The starting design is a 94-residue minibinder that lays a β-sheet against a retroviral aspartyl protease from a Chloroflexota bacterium. Every complex here is a model, and every binding outcome a prediction drawn from it, not a measurement.

Target sequence: METFTYPIEVADLNSLRSRGIEATVNTGVFFTIAPSALLRELAIERIGTRPLQLAEGRRLEMSIGHASVTIDGRSGITILAFGDDNEPLLLGEYTLIGLALTPDPVEHRFVSLEPLPLY

Starting design: SKFIIISNKSVEEIKKIIEEVAKEEGYEVEIEGYSPYFLDVKLPEKGILADFLFQGKNNNYIVVILFLNEAGAGQVPLEELPEIFKKVLEKISQ

The binder's fourth and fifth strands set L53, Q55, V64 and L66 against the target's loop residues F30 and F31 and helix residues Y94 and G98. Binder residues 34 to 38 meet the target's strands, while binder K2 and D51 form salt bridges with target E93 and R50. Each variant mutates the template, the best design so far, and is compared with it. Mutations are always in the binder.

## Variant 1

Y34 rests on target G48, and S35 hydrogen-bonds to target H66. What do Y34N and S35F do?

Prediction: The pair is predicted to be tolerated, and the starting design remains the template. N34 packs on target I47, F35 finds no steady partner, and binder Q55 gains a hydrogen bond to the backbone of target G98. The serine's bond appears dispensable.

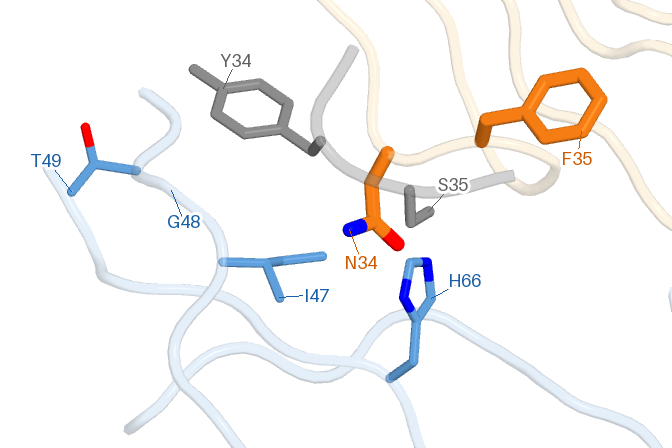
Y34N and S35F near target I47, G48, T49 and H66, with old side chains gray, new ones orange and target residues blue. In every panel, a dashed line is a polar contact in that particular model; the text goes by what most predictions agree on, which may be fewer bonds.

## Variant 2

F38 packs on target I64, and L66 on target F30. How do F38D and L66R fare?

Prediction: They come out about level in the prediction. D38 loses the contact, while R66 still packs on F30, probably through its aliphatic stem, despite the like charge of target R50 nearby. New packing of binder Y34 on R50 and binder V64 on F30 may compensate.

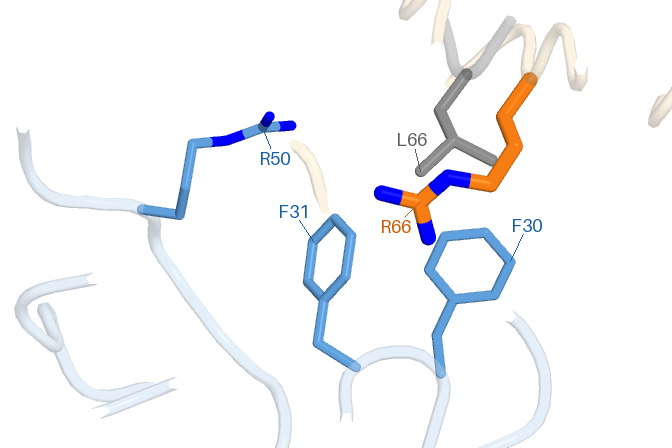
L66R with target F30, F31 and R50.

## Variant 3

Loop residues K57 and E70 have no steady target contact. Do K57P and E70Y matter?

Prediction: Predicted binding is weaker. Neither new residue engages the target, but binder F38 leaves target I64, and binder F54 loses its backbone hydrogen bond to target Y94. A changed loop shape, perhaps from the rigid proline, may shift the sheet.

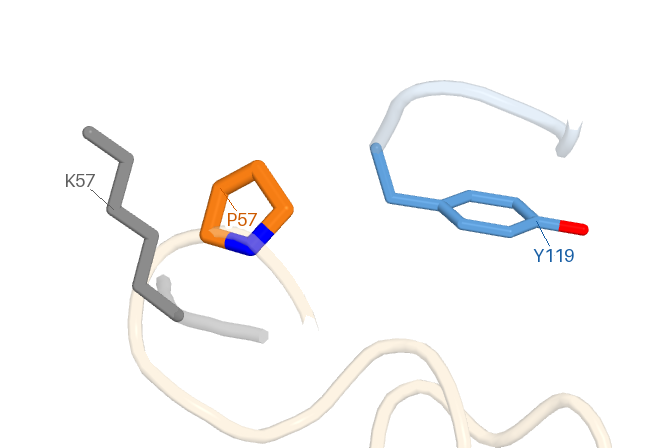
K57P with target Y119.

## Variant 4

Q55 hydrogen-bonds to the backbone of target Y94 and packs on Y94 and G98. V64 also packs on Y94. What follows from Q55S and V64L?

Prediction: The variant comes out far behind in the prediction, with no reliable placement on the target. Serine may be too short to reach the helix, or leucine may crowd it.

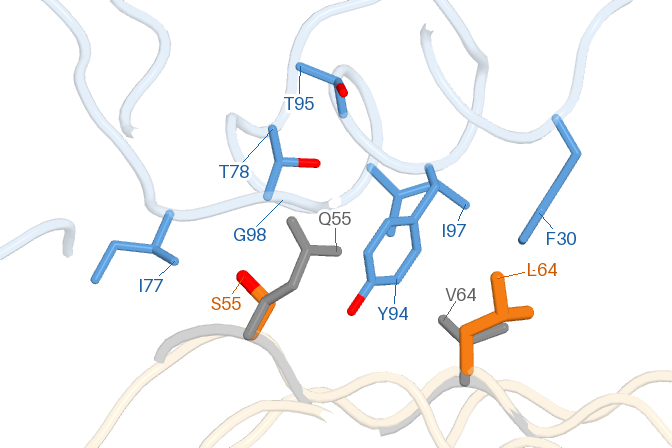
Q55S and V64L overlaid on the template's pose, near target F30, Y94, I97 and G98.

## Variant 5

Y37 packs on target H66 and I77, L53 on target F30, F31 and Y94, and A71 makes a backbone hydrogen bond to target R59. What about Y37F, L53R and A71K?

Prediction: The trio is predicted to be severely damaging, and the binder's position becomes uncertain. Burying a charge among three aromatic rings is a plausible cause, though L53R is not tested alone.

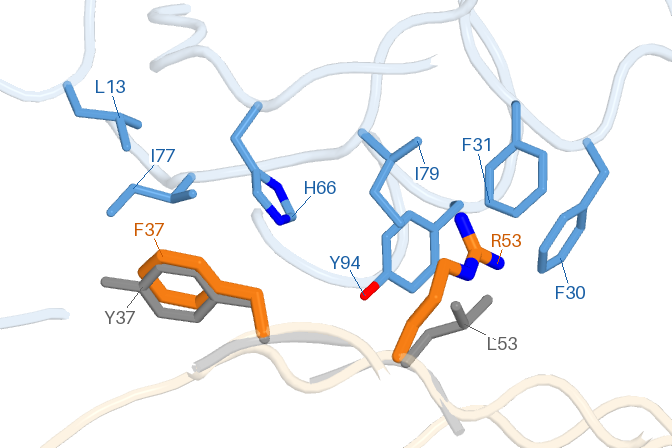
L53R and Y37F overlaid on the template's pose, near target F30, F31, H66, I77 and Y94.

## Variant 6

Y37 lies on target H66 and I77, and D51 pairs with target R50. What is the effect of Y37V and D51G?

Prediction: Predicted binding is much weaker, and no convincing complex emerges. Valine offers less packing surface, while glycine removes the salt bridge and may loosen the strand.

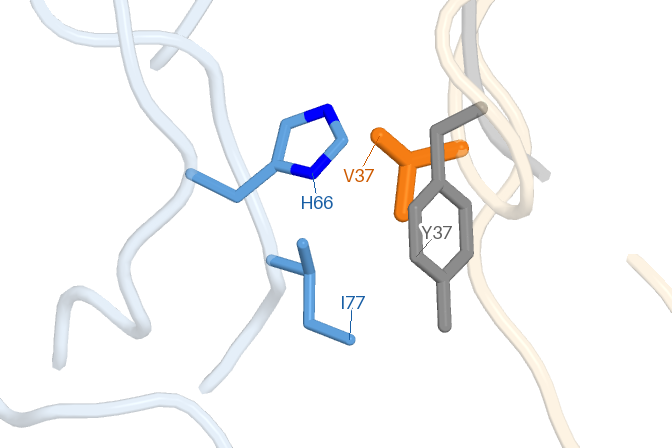
Y37V with target H66 and I77.

## Variant 7

Y34 touches target G48, Q55 target Y94 and G98, and L66 target F30. How do Y34A, Q55S and L66G compare?

Prediction: They fall far behind in the prediction, leaving the docking unresolved. All three shorten a contacting side chain. Q55S recurs from variant 4, which makes it a suspect without isolating it.

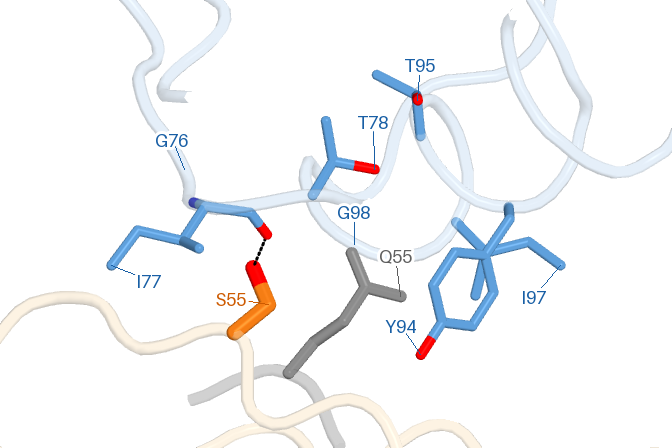
Q55S near target I77, Y94, I97 and G98.

## Variant 8

Y37 covers target H66 and I77, and L53 meets target F30, F31 and Y94. What happens with Y37K and L53V?

Prediction: Heavy damage is predicted, with no dependable binding arrangement. Lysine brings charge to a largely nonpolar contact, and valine may not reach all three rings.

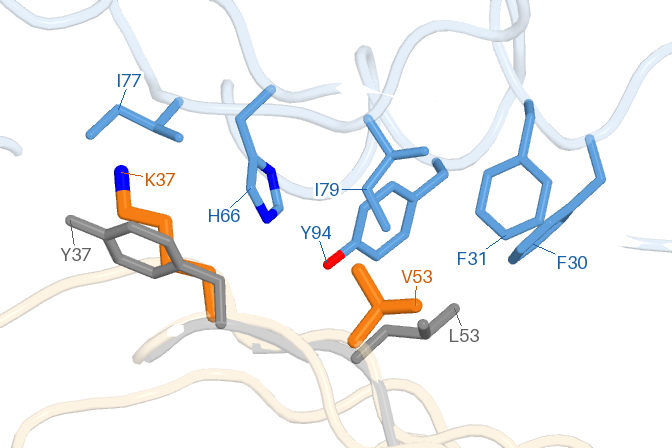
L53V and Y37K overlaid on the template's pose, near target F30, F31, H66, I77 and Y94.

## Variant 9

L53 sits among the target's aromatic rings, and F54 bonds to target Y94 through the backbone. Where do L53V and F54L leave the design?

Prediction: It comes out far behind in the prediction, again without a trustworthy pose. Leucine could in principle keep a backbone bond, so suspicion falls on L53V, shared with variant 8.

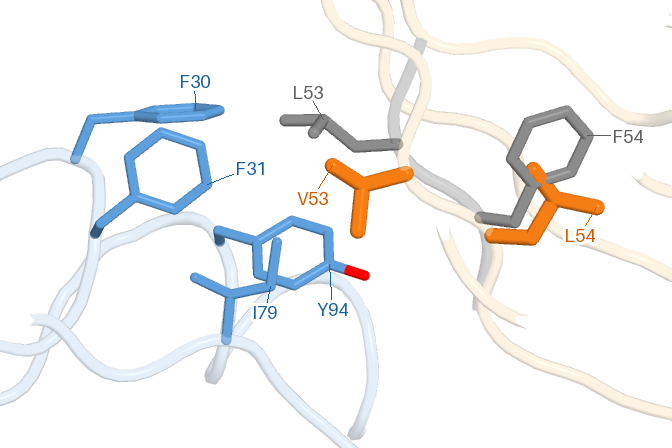
L53V and F54L with target F30, F31, I79 and Y94.

## Variant 10

D51 forms a salt bridge with target R50, and L66 packs on target F30. What do D51E and L66I change?

Prediction: Predicted binding is about the same. Both contacts survive, probably because charge and hydrophobicity are conserved. Binder S35 and F38 lose their contacts with target H66 and I64 at little apparent cost.

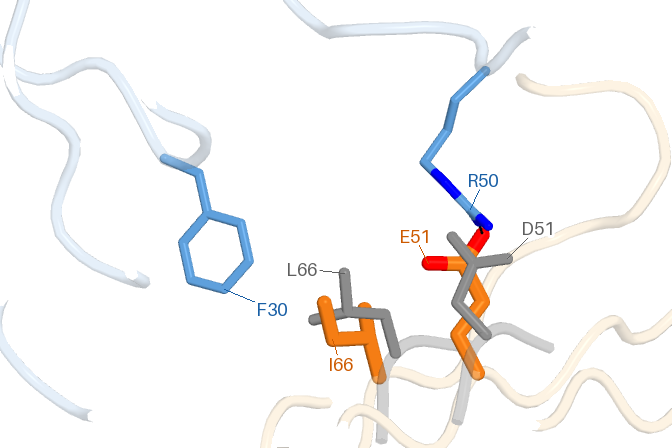
D51E and L66I with target F30 and R50.

## Variant 11

L53 and V64 both pack on target Y94, and L53 also on F30 and F31. How does the design respond to L53Q and V64F?

Prediction: The pair is predicted to be damaging, and the model cannot place the binder with confidence. A polar amide may suit the aromatic patch poorly, and phenylalanine may overfill valine's space.

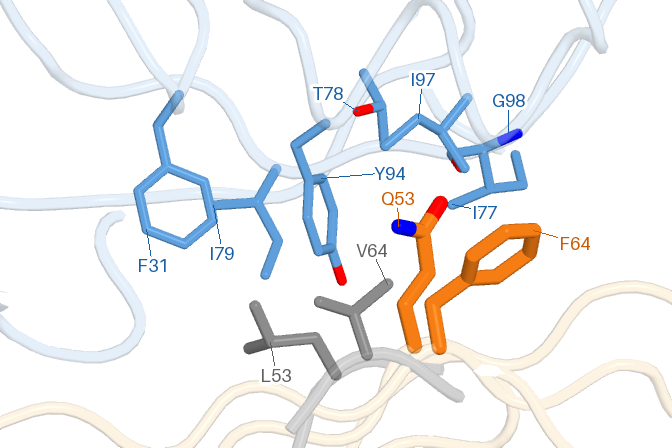
L53Q and V64F near target F31, I79, Y94 and I97.

## Variant 12

F38 contacts target I64, and Q55 target Y94 and G98. What comes of F38Y and Q55N?

Prediction: Predicted binding is weaker, and the pose is in doubt. Asparagine keeps the amide but is one carbon shorter, so reach may matter at 55. The added hydroxyl at 38 cannot be judged separately.

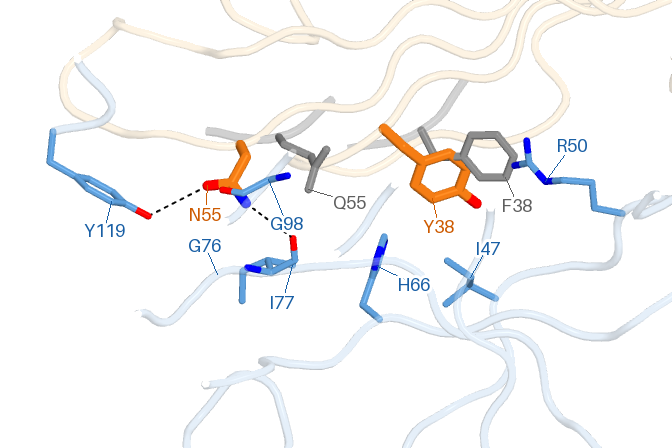
Q55N and F38Y near target I47, H66, I77 and G98.

## Variant 13

Y34 packs on target G48, and F54 makes a backbone hydrogen bond to target Y94. What results from Y34R and F54S?

Prediction: Both are predicted to be tolerated. R34 has no steady partner, S54 only grazes Y94, and binder S35 gains packing on target H66. Neither aromatic ring seems essential.

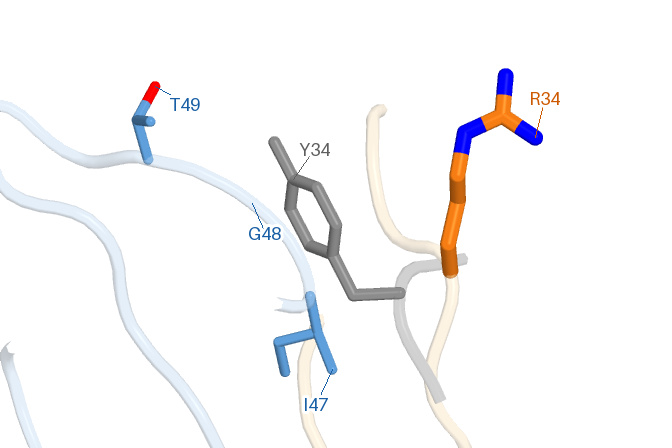
Y34R with target I47, G48 and T49.

## Variant 14

I62 packs on target L116, while K57 and E70 make no lasting contact. How do K57W, I62V and E70M perform?

Prediction: They come out behind in the prediction, with no well-defined docking. Valine may fall short of L116. Positions 57 and 70 also change in variant 3, however, so the loops could be responsible.

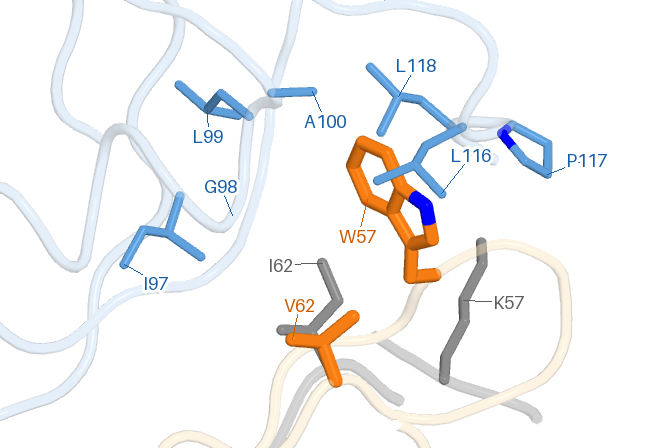
K57W and I62V overlaid on the template's pose, near target I97, G98, L116 and P117.

## Variant 15

F54 has its backbone bond to target Y94, and L66 leans on target F30. What do F54N and L66K bring?

Prediction: Predicted binding is weaker, with the placement uncertain. The contacts do not explain this, since a polar residue at 54 and a positive one at 66 are tolerated in earlier variants.

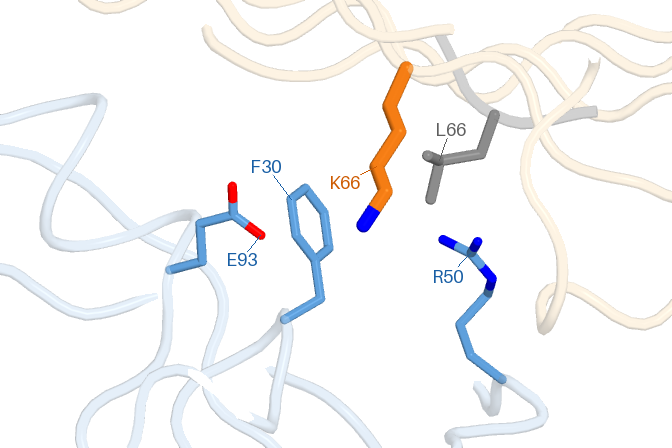
L66K with target F30, R50 and E93.

## Variant 16

Strand residue I6 and loop residues N60 and E70 lack steady target contacts. What do I6V, N60Q and E70I do?

Prediction: The variant draws level in the prediction, plausibly because all three stay off the interface. Elsewhere, binder D51 adds packing on target R50, and binder Q55 bonds to the backbone of target G98.

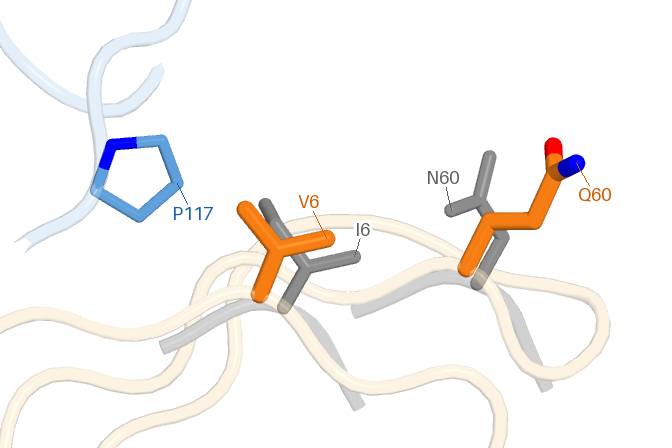
I6V and N60Q with target P117.

## Variant 17

L53 packs on target F30, F31 and Y94, whereas E70 has no steady partner. How do L53A and E70S turn out?

Prediction: They are predicted to be damaging, and no reliable pose is found. Position 70 accepts a change in variant 16, so the likelier cause is the gap alanine would leave among the rings.

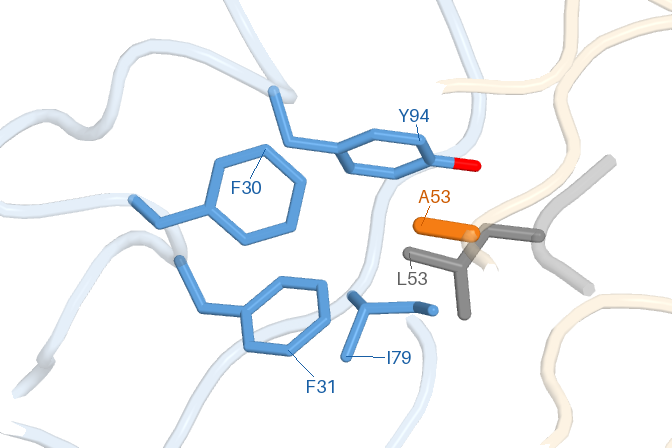
L53A with target F30, F31, I79 and Y94.

## Variant 18

D40, on the third strand, has no steady target contact, and L66 packs on target F30. What is expected of D40G and L66R?

Prediction: The pair comes out ahead in the prediction and becomes the template. R66 keeps the F30 contact, and G40 just brushes target R50. Binder E32 gains a salt bridge with R50, and binder F38 adds packing on target I47 and I79. Removing the aspartate may let the sheet settle closer. L66R brings no net gain alongside F38D in variant 2, but neither mutation is isolated.

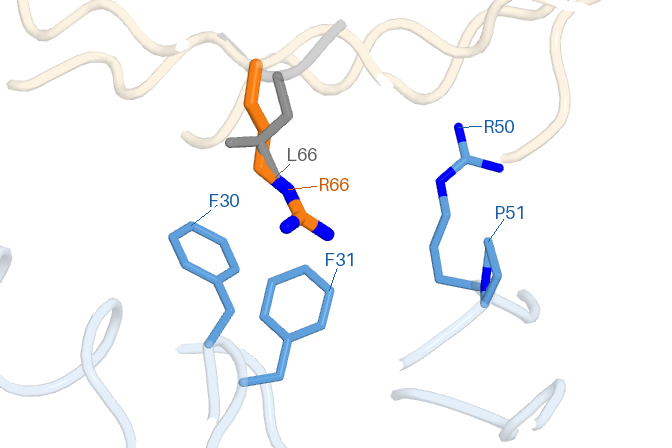
L66R with target F30, F31, R50 and P51.

## Variant 19

In the new template, E32 pairs with target R50, Y37 packs on target H66 and I77, and F38 on target I47, R50, I64 and I79. What follows from E32L, Y37L and F38Y?

Prediction: The trio is predicted to be advantageous and is carried forward. L32 trades the salt bridge for packing on R50, L37 keeps I77, and Y38 keeps the three isoleucines. New backbone-to-backbone hydrogen bonds join binder L32 to target T49 and binder Y34 to target I47, and binder S35 also packs on I47.

This strand pairing may outweigh the costs: binder Q55 loses its bonds to the target backbone, D51 loses packing on target R50, and R66 now lies near that residue's like charge. The credit belongs to the three mutations together.

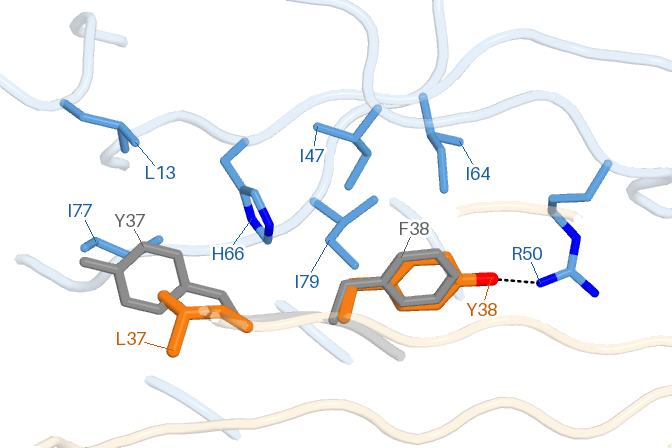
F38Y and Y37L near target I47, R50, I64, H66, I77 and I79.

## What the target wants

Variant 19 is the best design, carrying E32L, Y37L, F38Y, D40G and L66R. Its modeled interface is confident, and its predicted binding is much stronger than the starting design's.

Final design: SKFIIISNKSVEEIKKIIEEVAKEEGYEVEILGYSPLYLGVKLPEKGILADFLFQGKNNNYIVVIRFLNEAGAGQVPLEELPEIFKKVLEKISQ

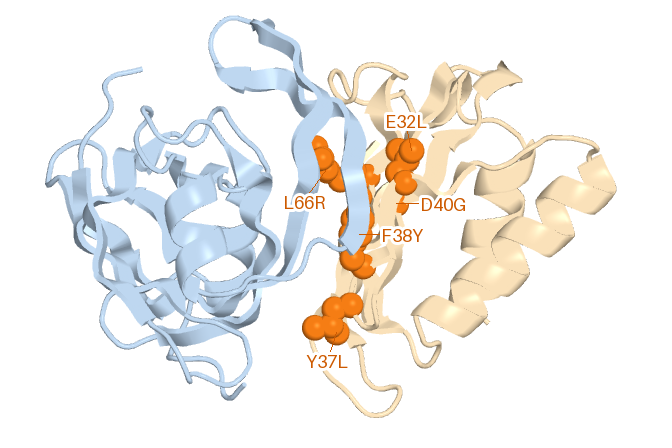
The final complex, with the target pale blue, the binder pale orange and side chains that differ from the start as orange spheres.

The predictions favor leucine at binder position 53 against target F30, F31 and Y94, supported by a compact valine at 64 and a glutamine at 55 that hydrogen-bonds to Y94. Every variant changing one of these falls behind, though always with other mutations present.

Along the target's strands, they favor backbone pairing of binder residues 32 and 34 with target T49 and I47, an aromatic ring at 38 over target I47, I64 and I79, and leucine at 37 on target I77. The best design also has glycine at 40 and keeps the salt bridges from binder K2 to target E93 and binder D51 to target R50, where glutamate also serves. Leucine, isoleucine or arginine at 66 can cover target F30.

The changes to avoid, as far as the predictions go, are shrinking position 53 or making it polar, shortening 55, enlarging 64, and removing the acid at 51.